# Mutating a minibinder against peroxiredoxin

Target, peroxiredoxin: MKHEPVSQQPQLGESFPDLTVQTSHGELSLPDEYENEWFVLFSHPGDFTPVCTTEFVAFQQRYDEFSDLGVNLIGLSVDRVHSHIKWIEWIEEELDEQIEFPIIADDTASVARRLGMIHPKMGTSTVRTVYVVDPNGDIRLQLQYPMEVGRNIDEILRSIRALQTTDEENVAAPANWPNNDNFGDRVLLAPPSDMNTAKQRKSDAESDEYEYRDWWFCLKDRE

Starting binder, 89 residues: SEIVERQAEKLIAYFNDVGLVSNQVMDAYAYIELEADEDDSDDELVEEFHNVYSEYVREFYTGENAEYLEEEYGMTVDELIEKIRELRQ

Computed backbone of the complex, before any changes:
Amino acid sequence: MKHEPVSQQPQLGESFPDLTVQTSHGELSLPDEYENEWFVLFSHPGDFTPVCTTEFVAFQQRYDEFSDLGVNLIGLSVDRVHSHIKWIEWIEEELDEQIEFPIIADDTASVARRLGMIHPKMGTSTVRTVYVVDPNGDIRLQLQYPMEVGRNIDEILRSIRALQTTDEENVAAPANWPNNDNFGDRVLLAPPSDMNTAKQRKSDAESDEYEYRDWWFCLKDRE
Amino acid sequence: SEIVERQAEKLIAYFNDVGLVSNQVMDAYAYIELEADEDDSDDELVEEFHNVYSEYVREFYTGENAEYLEEEYGMTVDELIEKIRELRQ
Repeated sequence: MKHEPVSQQPQLGESFPDLTVQTSHGELSLPDEYENEWFVLFSHPGDFTPVCTTEFVAFQQRYDEFSDLGVNLIGLSVDRVHSHIKWIEWIEEELDEQIEFPIIADDTASVARRLGMIHPKMGTSTVRTVYVVDPNGDIRLQLQYPMEVGRNIDEILRSIRALQTTDEENVAAPANWPNNDNFGDRVLLAPPSDMNTAKQRKSDAESDEYEYRDWWFCLKDRE
Repeated sequence: SEIVERQAEKLIAYFNDVGLVSNQVMDAYAYIELEADEDDSDDELVEEFHNVYSEYVREFYTGENAEYLEEEYGMTVDELIEKIRELRQ
């Protein structure tokens, strides 16, 4: 019979699956290891490859920015722990970066398949996937890049800052926030869920609580 | 070692030609560089490398991984290992 596609791949808003994994830094249990913290789990196609190497260096160069946001980094590939060890040694020796974050050794691809990181047309290695997981263990962002294009670390950081801001202030972030061409770093009120809230928006705007453009388009400054 | 590195390069070239990335090549190379006896001869290192590589390939290509190898590349694990063995020389 036909093998059905993996219909249980994790989706935004779902809990990150419970996993016990082996890493370059020993065994970890996810998401439990990072309870009450954020983590970014990102896969790469393979150790000792050029694009992946530039990505690891780029993540490490921004390591302190992730840490300042309360975000832990974790890599993953289908390589074994010895490969990870020799690869990060090479990166330190040749490119002067000490990779401080753990790398999952998913040597049978079982975790990668559970997380939807194996795309058959791309082979048996992982694509360039990112999971952003919040302090409750819920999946807040996913992205997937092809083999030939390295990921943009600025965008990962930008999206996490946006998620943390929108969570903290109960608002929404405009396109390109915090660098929106029309509104800069201002934020948006969530759209109204009923007519009474929509009517209240016009009334509340007269008290200077936010900038009213219409019942469905209200702006405010960051707190 | 240089002789094992050359073996790994041969496998990488083969996989590039057929369009299949094999993470197990560098896995085996890294294992040899960390674990092999420094007193082993070149022939012994090459033998150990290929034994480790073949073991890693068999461990990886089971279940769904073996199905993908057959469906996407038209070969069994045994056929892949036989091809790899031919490249040893």

The site combines a helical stretch of the target (H82, S83, I85, K86) with loops carrying P45, F48, V78 to R80, D107 to A109 and G123 to S125, and with R113 on another helix. The binder's helix 2 lies across the site, with helices 3 and 4 alongside it.

Nothing here has been assayed, so all structures and effects on binding are model predictions. Each mutant is compared with the parent sequence, the best design up to that point.

## M26W

M26, in binder helix 2, rests against target F48. The tryptophan mutant is level with the parent sequence by the score and is not kept. W26 meets the same phenylalanine, while hydrogen bonds shift around binder N23 and Q24. The larger ring finds no new partner, which may be why it adds nothing.

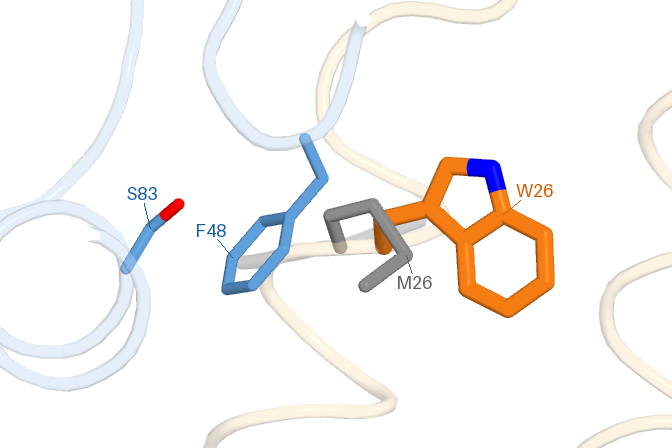
M26W near target F48 and S83, with the old side chain gray, the new one orange and target residues blue. These views use one predicted model apiece and draw its polar contacts as dashes; the text goes by what most predictions agree on, which may be fewer bonds.

## D27Q

D27, in binder helix 2, touches target D79 and R80 and hydrogen-bonds to the R80 backbone, its negative charge close to that of D79. Glutamine here is predicted to destabilize the complex and is rejected. The model cannot place this mutant reliably. Although the charge is gone, the longer side chain may fit poorly so near the target backbone.

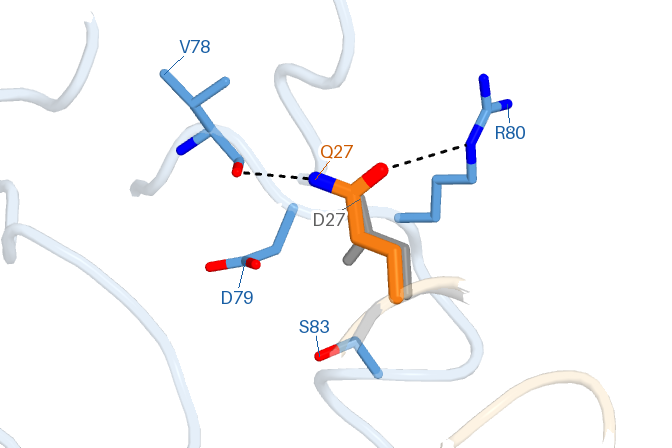
D27Q with target V78, D79, R80 and S83.

## Y56L

Binder Y56, in helix 3, lies against target R80. The leucine mutant is inferior by the score, so tyrosine stays. No dependable binding pose emerges. An aromatic face suits arginine's flat, charged end, and leucine probably cannot replace it.

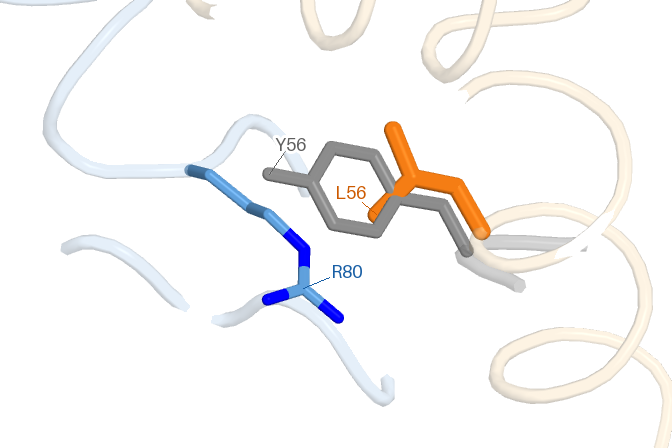
Y56L beside target R80.

## Y56H

Histidine puts a different ring in place of the tyrosine that contacts target R80. The prediction is a destabilized complex, and the mutation is dropped. Again the pose is uncertain. Together, these substitutions suggest that R80 favors tyrosine's larger, more electron-rich ring.

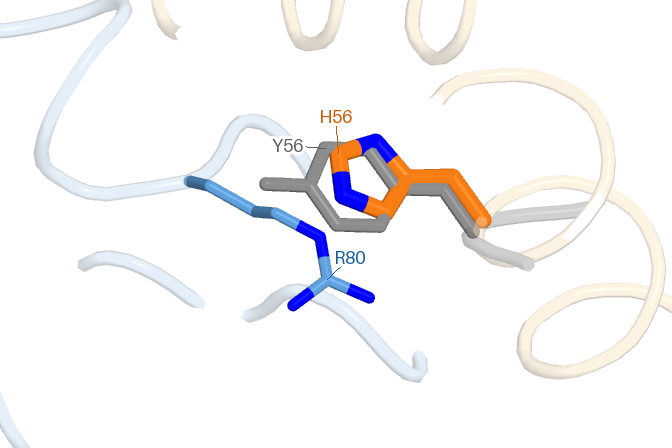
Y56H beside target R80.

## E64S

E64, in binder helix 4, forms a salt bridge with target R113. With serine, predicted stability is essentially unchanged, and the parent sequence stands. S64 only grazes the arginine, so the bridge appears to contribute little, as is common for ion pairs exposed to water.

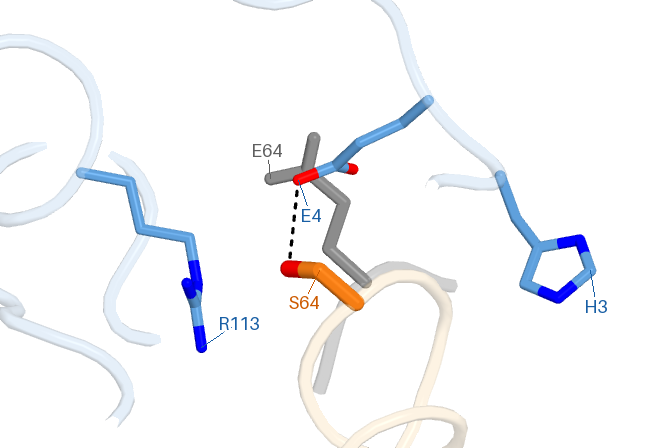
E64S with target H3, E4 and R113.

## N65E

Next along helix 4, binder N65 hydrogen-bonds to target R113 and the backbone of target T108. By the score, glutamate is inferior, and it is discarded. Its placement on the target is unresolved. Glutamate could pair with arginine, but it is longer than asparagine and cannot donate a hydrogen bond, which may cost the backbone contact.

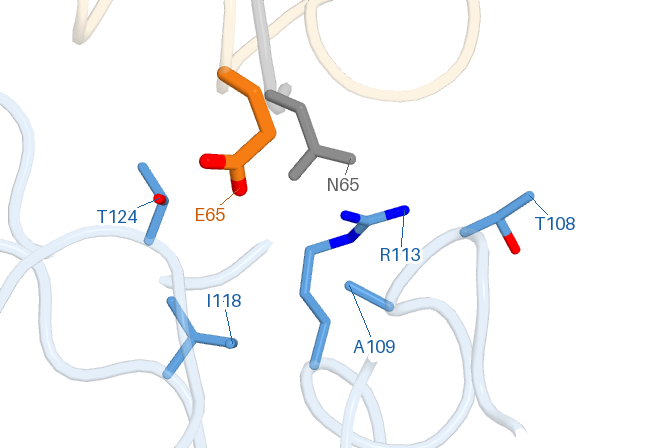
N65E with target T108, A109, R113, I118 and T124.

## D27S

Serine replaces the binder aspartate that bonds to the backbone of target R80 and sits near target D79. This mutation is predicted to stabilize the complex and enters the parent sequence. S27 keeps the backbone bond and the contact with R80, probably gaining from the removal of charge repulsion. Nearby, binder Q24 adds hydrogen bonds to target V78 and R80, and binder V21 touches target S125, though binder N23 loses its bond to that serine.

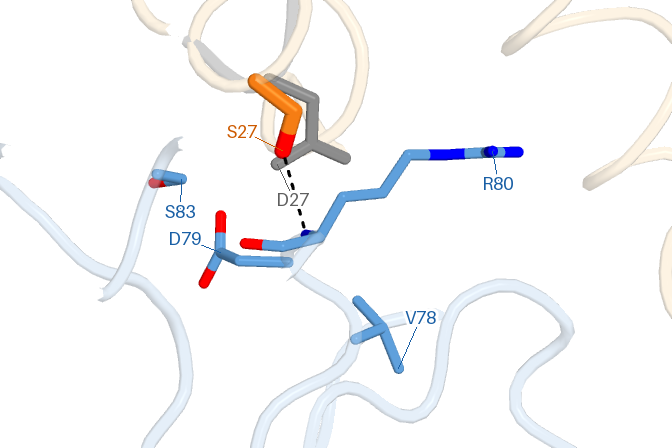
D27S with target V78, D79, R80 and S83.

## L20S

L20, in the binder loop before helix 2, has no consistent contact with the target. The serine mutant is superior by the score and becomes the parent sequence. S20 hydrogen-bonds to the backbones and side chains of target T124 and S125. Binder N23 regains its bond to S125, while the binder V21 contact and the bond from binder Q24 to target V78 disappear. A small hydroxyl side chain seems well matched to this polar loop.

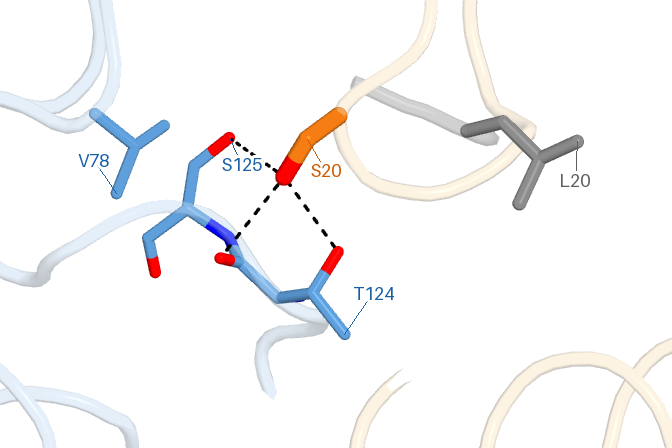
L20S with target V78, T124 and S125, the old binder superimposed on the new pose.

## F60L

F60, in binder helix 3, nestles among target V78, T108, A109 and T124. Leucine is expected to destabilize the complex and is not adopted. L60 reaches only T108, and binder S20 loses its bonds to target S125. The smaller side chain likely leaves this patch underfilled.

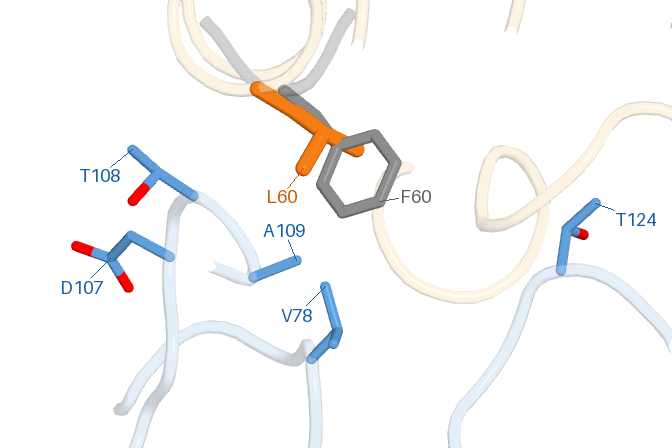
F60L with target V78, D107, T108, A109 and T124.

## S27D

Binder S27 contacts target R80 and bonds to its backbone; this mutation restores aspartate, now alongside S20. The mutant is far inferior by the score, and serine remains. The model finds no convincing pose, consistent with renewed repulsion from target D79. Why the pose is lost here, when the starting binder accommodates D27, is unclear.

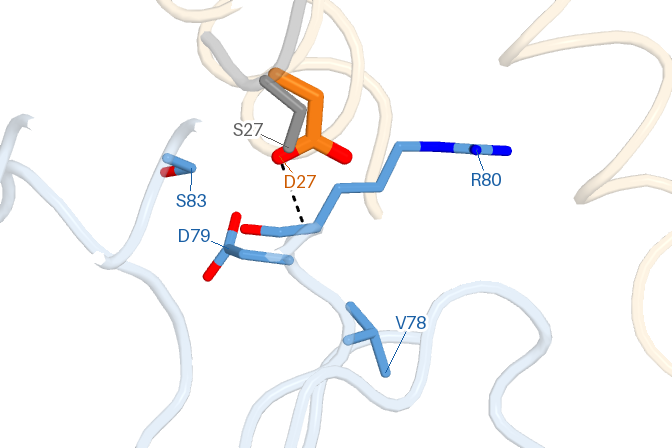
S27D with target V78, D79, R80 and S83.

## G19N

Binder G19, in the loop, just brushes target T124 and S125. Asparagine is predicted neither to stabilize nor to destabilize the complex appreciably, and glycine is retained. N19 is equally peripheral. Binder S20 loses some hydrogen bonds but gains one through its backbone, and binder Q24 bonds to target V78, so the changes may cancel.

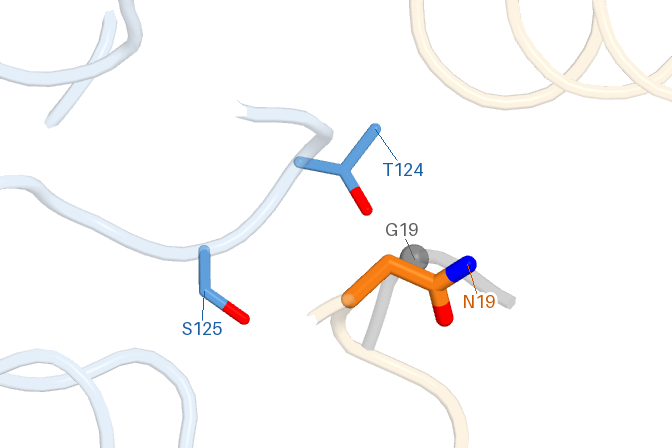
G19N with target T124 and S125.

## E35D

E35, in binder helix 2, leans on target H82 and hydrogen-bonds to it. Shortening it to aspartate gives a mutant that is inferior by the score and is set aside. D35 makes no lasting target contact, and binder S20 loses a bond to target S125. Since the charge is the same, reach is probably what matters.

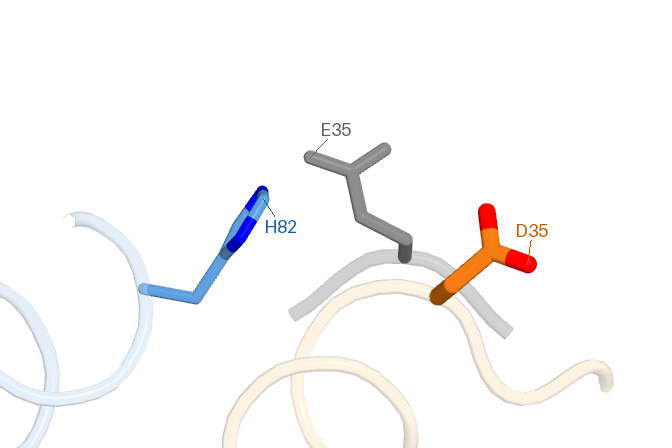
E35D beside target H82.

## A30R

Binder A30, in helix 2, tucks against target H82, S83 and K86. The model predicts that arginine destabilizes the complex, so alanine stays. R30 keeps those contacts and adds target F48, and binder E33 forms a salt bridge with target K86. However, binder S20 loses several bonds to the T124–S125 loop. The bulky residue may shift the helix, making new contacts at the expense of more useful ones.

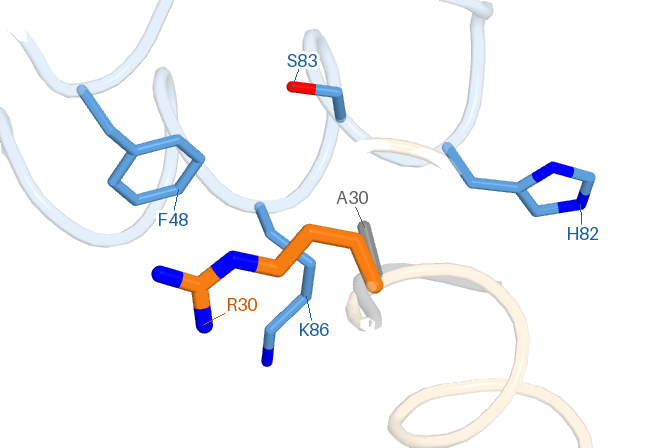
A30R with target F48, H82, S83 and K86.

## Y29W

Y29, also in binder helix 2, does not consistently touch the target. Tryptophan proves superior by the score and is carried forward. W29 lies against target F48 and K86, with no contacts lost elsewhere. Its broader ring plausibly spans a gap, covering both an aromatic neighbor and the lysine's hydrocarbon stem.

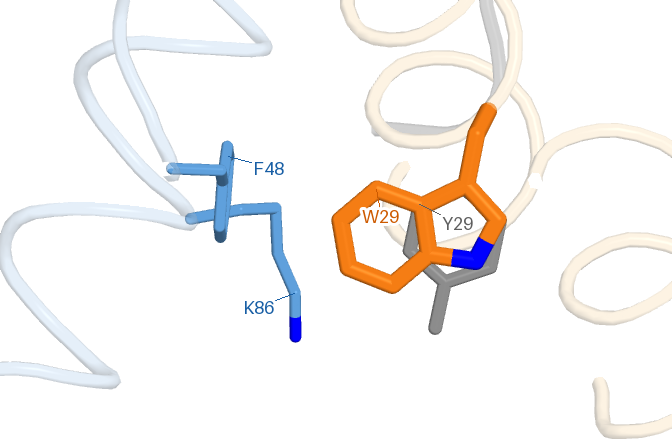
Y29W with target F48 and K86.

## Y14E

Y14 sits in binder helix 1 and has no persistent target contact. Glutamate is predicted to stabilize the complex and joins the parent sequence. E14 does not engage the target either, so the contacts do not explain the gain. An effect on the binder's own fold or charge is possible.

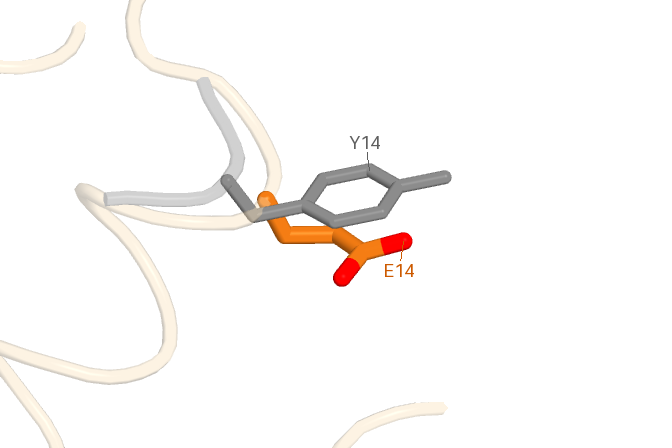
Y14E, with no target residue near enough to be drawn.

## S27A

Alanine removes the hydroxyl from binder S27, which touches target R80 and bonds to its backbone. The complex is predicted to be greatly destabilized, and the mutation is rejected. A27 still touches R80, but the hydrogen bond is gone. Across the variants at this position, the best fit appears to be short, uncharged and able to hydrogen-bond.

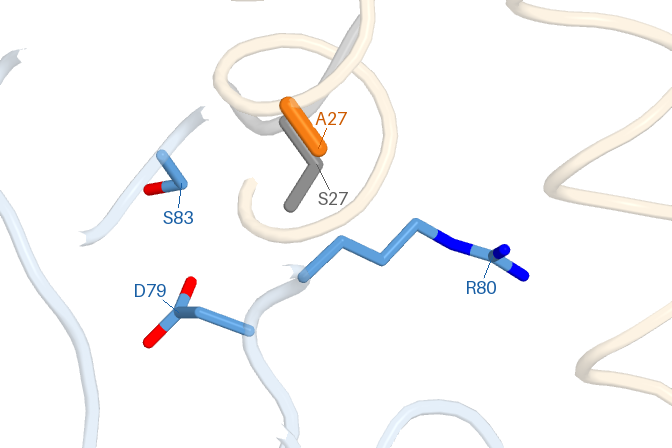
S27A with target D79, R80 and S83.

## Final design

The best design carries Y14E, L20S, D27S and Y29W. It is far superior to the starting binder by the score, and its interface is modelled with confidence.

Final sequence: SEIVERQAEKLIAEFNDVGSVSNQVMSAWAYIELEADEDDSDDELVEEFHNVYSEYVREFYTGENAEYLEEEYGMTVDELIEKIRELRQ

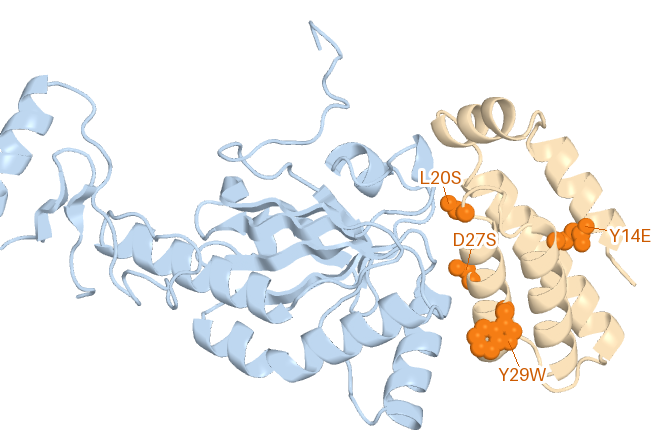
The final complex, with the target pale blue, the binder pale orange and side chains that differ from the start as orange spheres.

## What the target favors

The predictions favor small hydroxyl side chains facing the target's polar loops: binder S27 at the R80 backbone, and binder S20 at T124 and S125. At position 27, a negative charge, a longer side chain and a missing hydroxyl all fare worse.

They favor large aromatics nearby: binder W29 on target F48 and K86, binder Y56 on target R80, and binder F60 among target V78, T108, A109 and T124. Binder E35 seems to need its full length to reach target H82, and binder position 65 does better with asparagine than glutamate at target T108 and R113. Binder N23, L34 and E59 also line the interface but are untested.

Binder positions 19, 26 and 64 tolerate the substitutions tried, and glutamate is favored at 14 for reasons the interface does not show. The predictions argue against shrinking the aromatics, placing an acid beside target D79, or crowding binder position 30, even when the added bulk makes new contacts.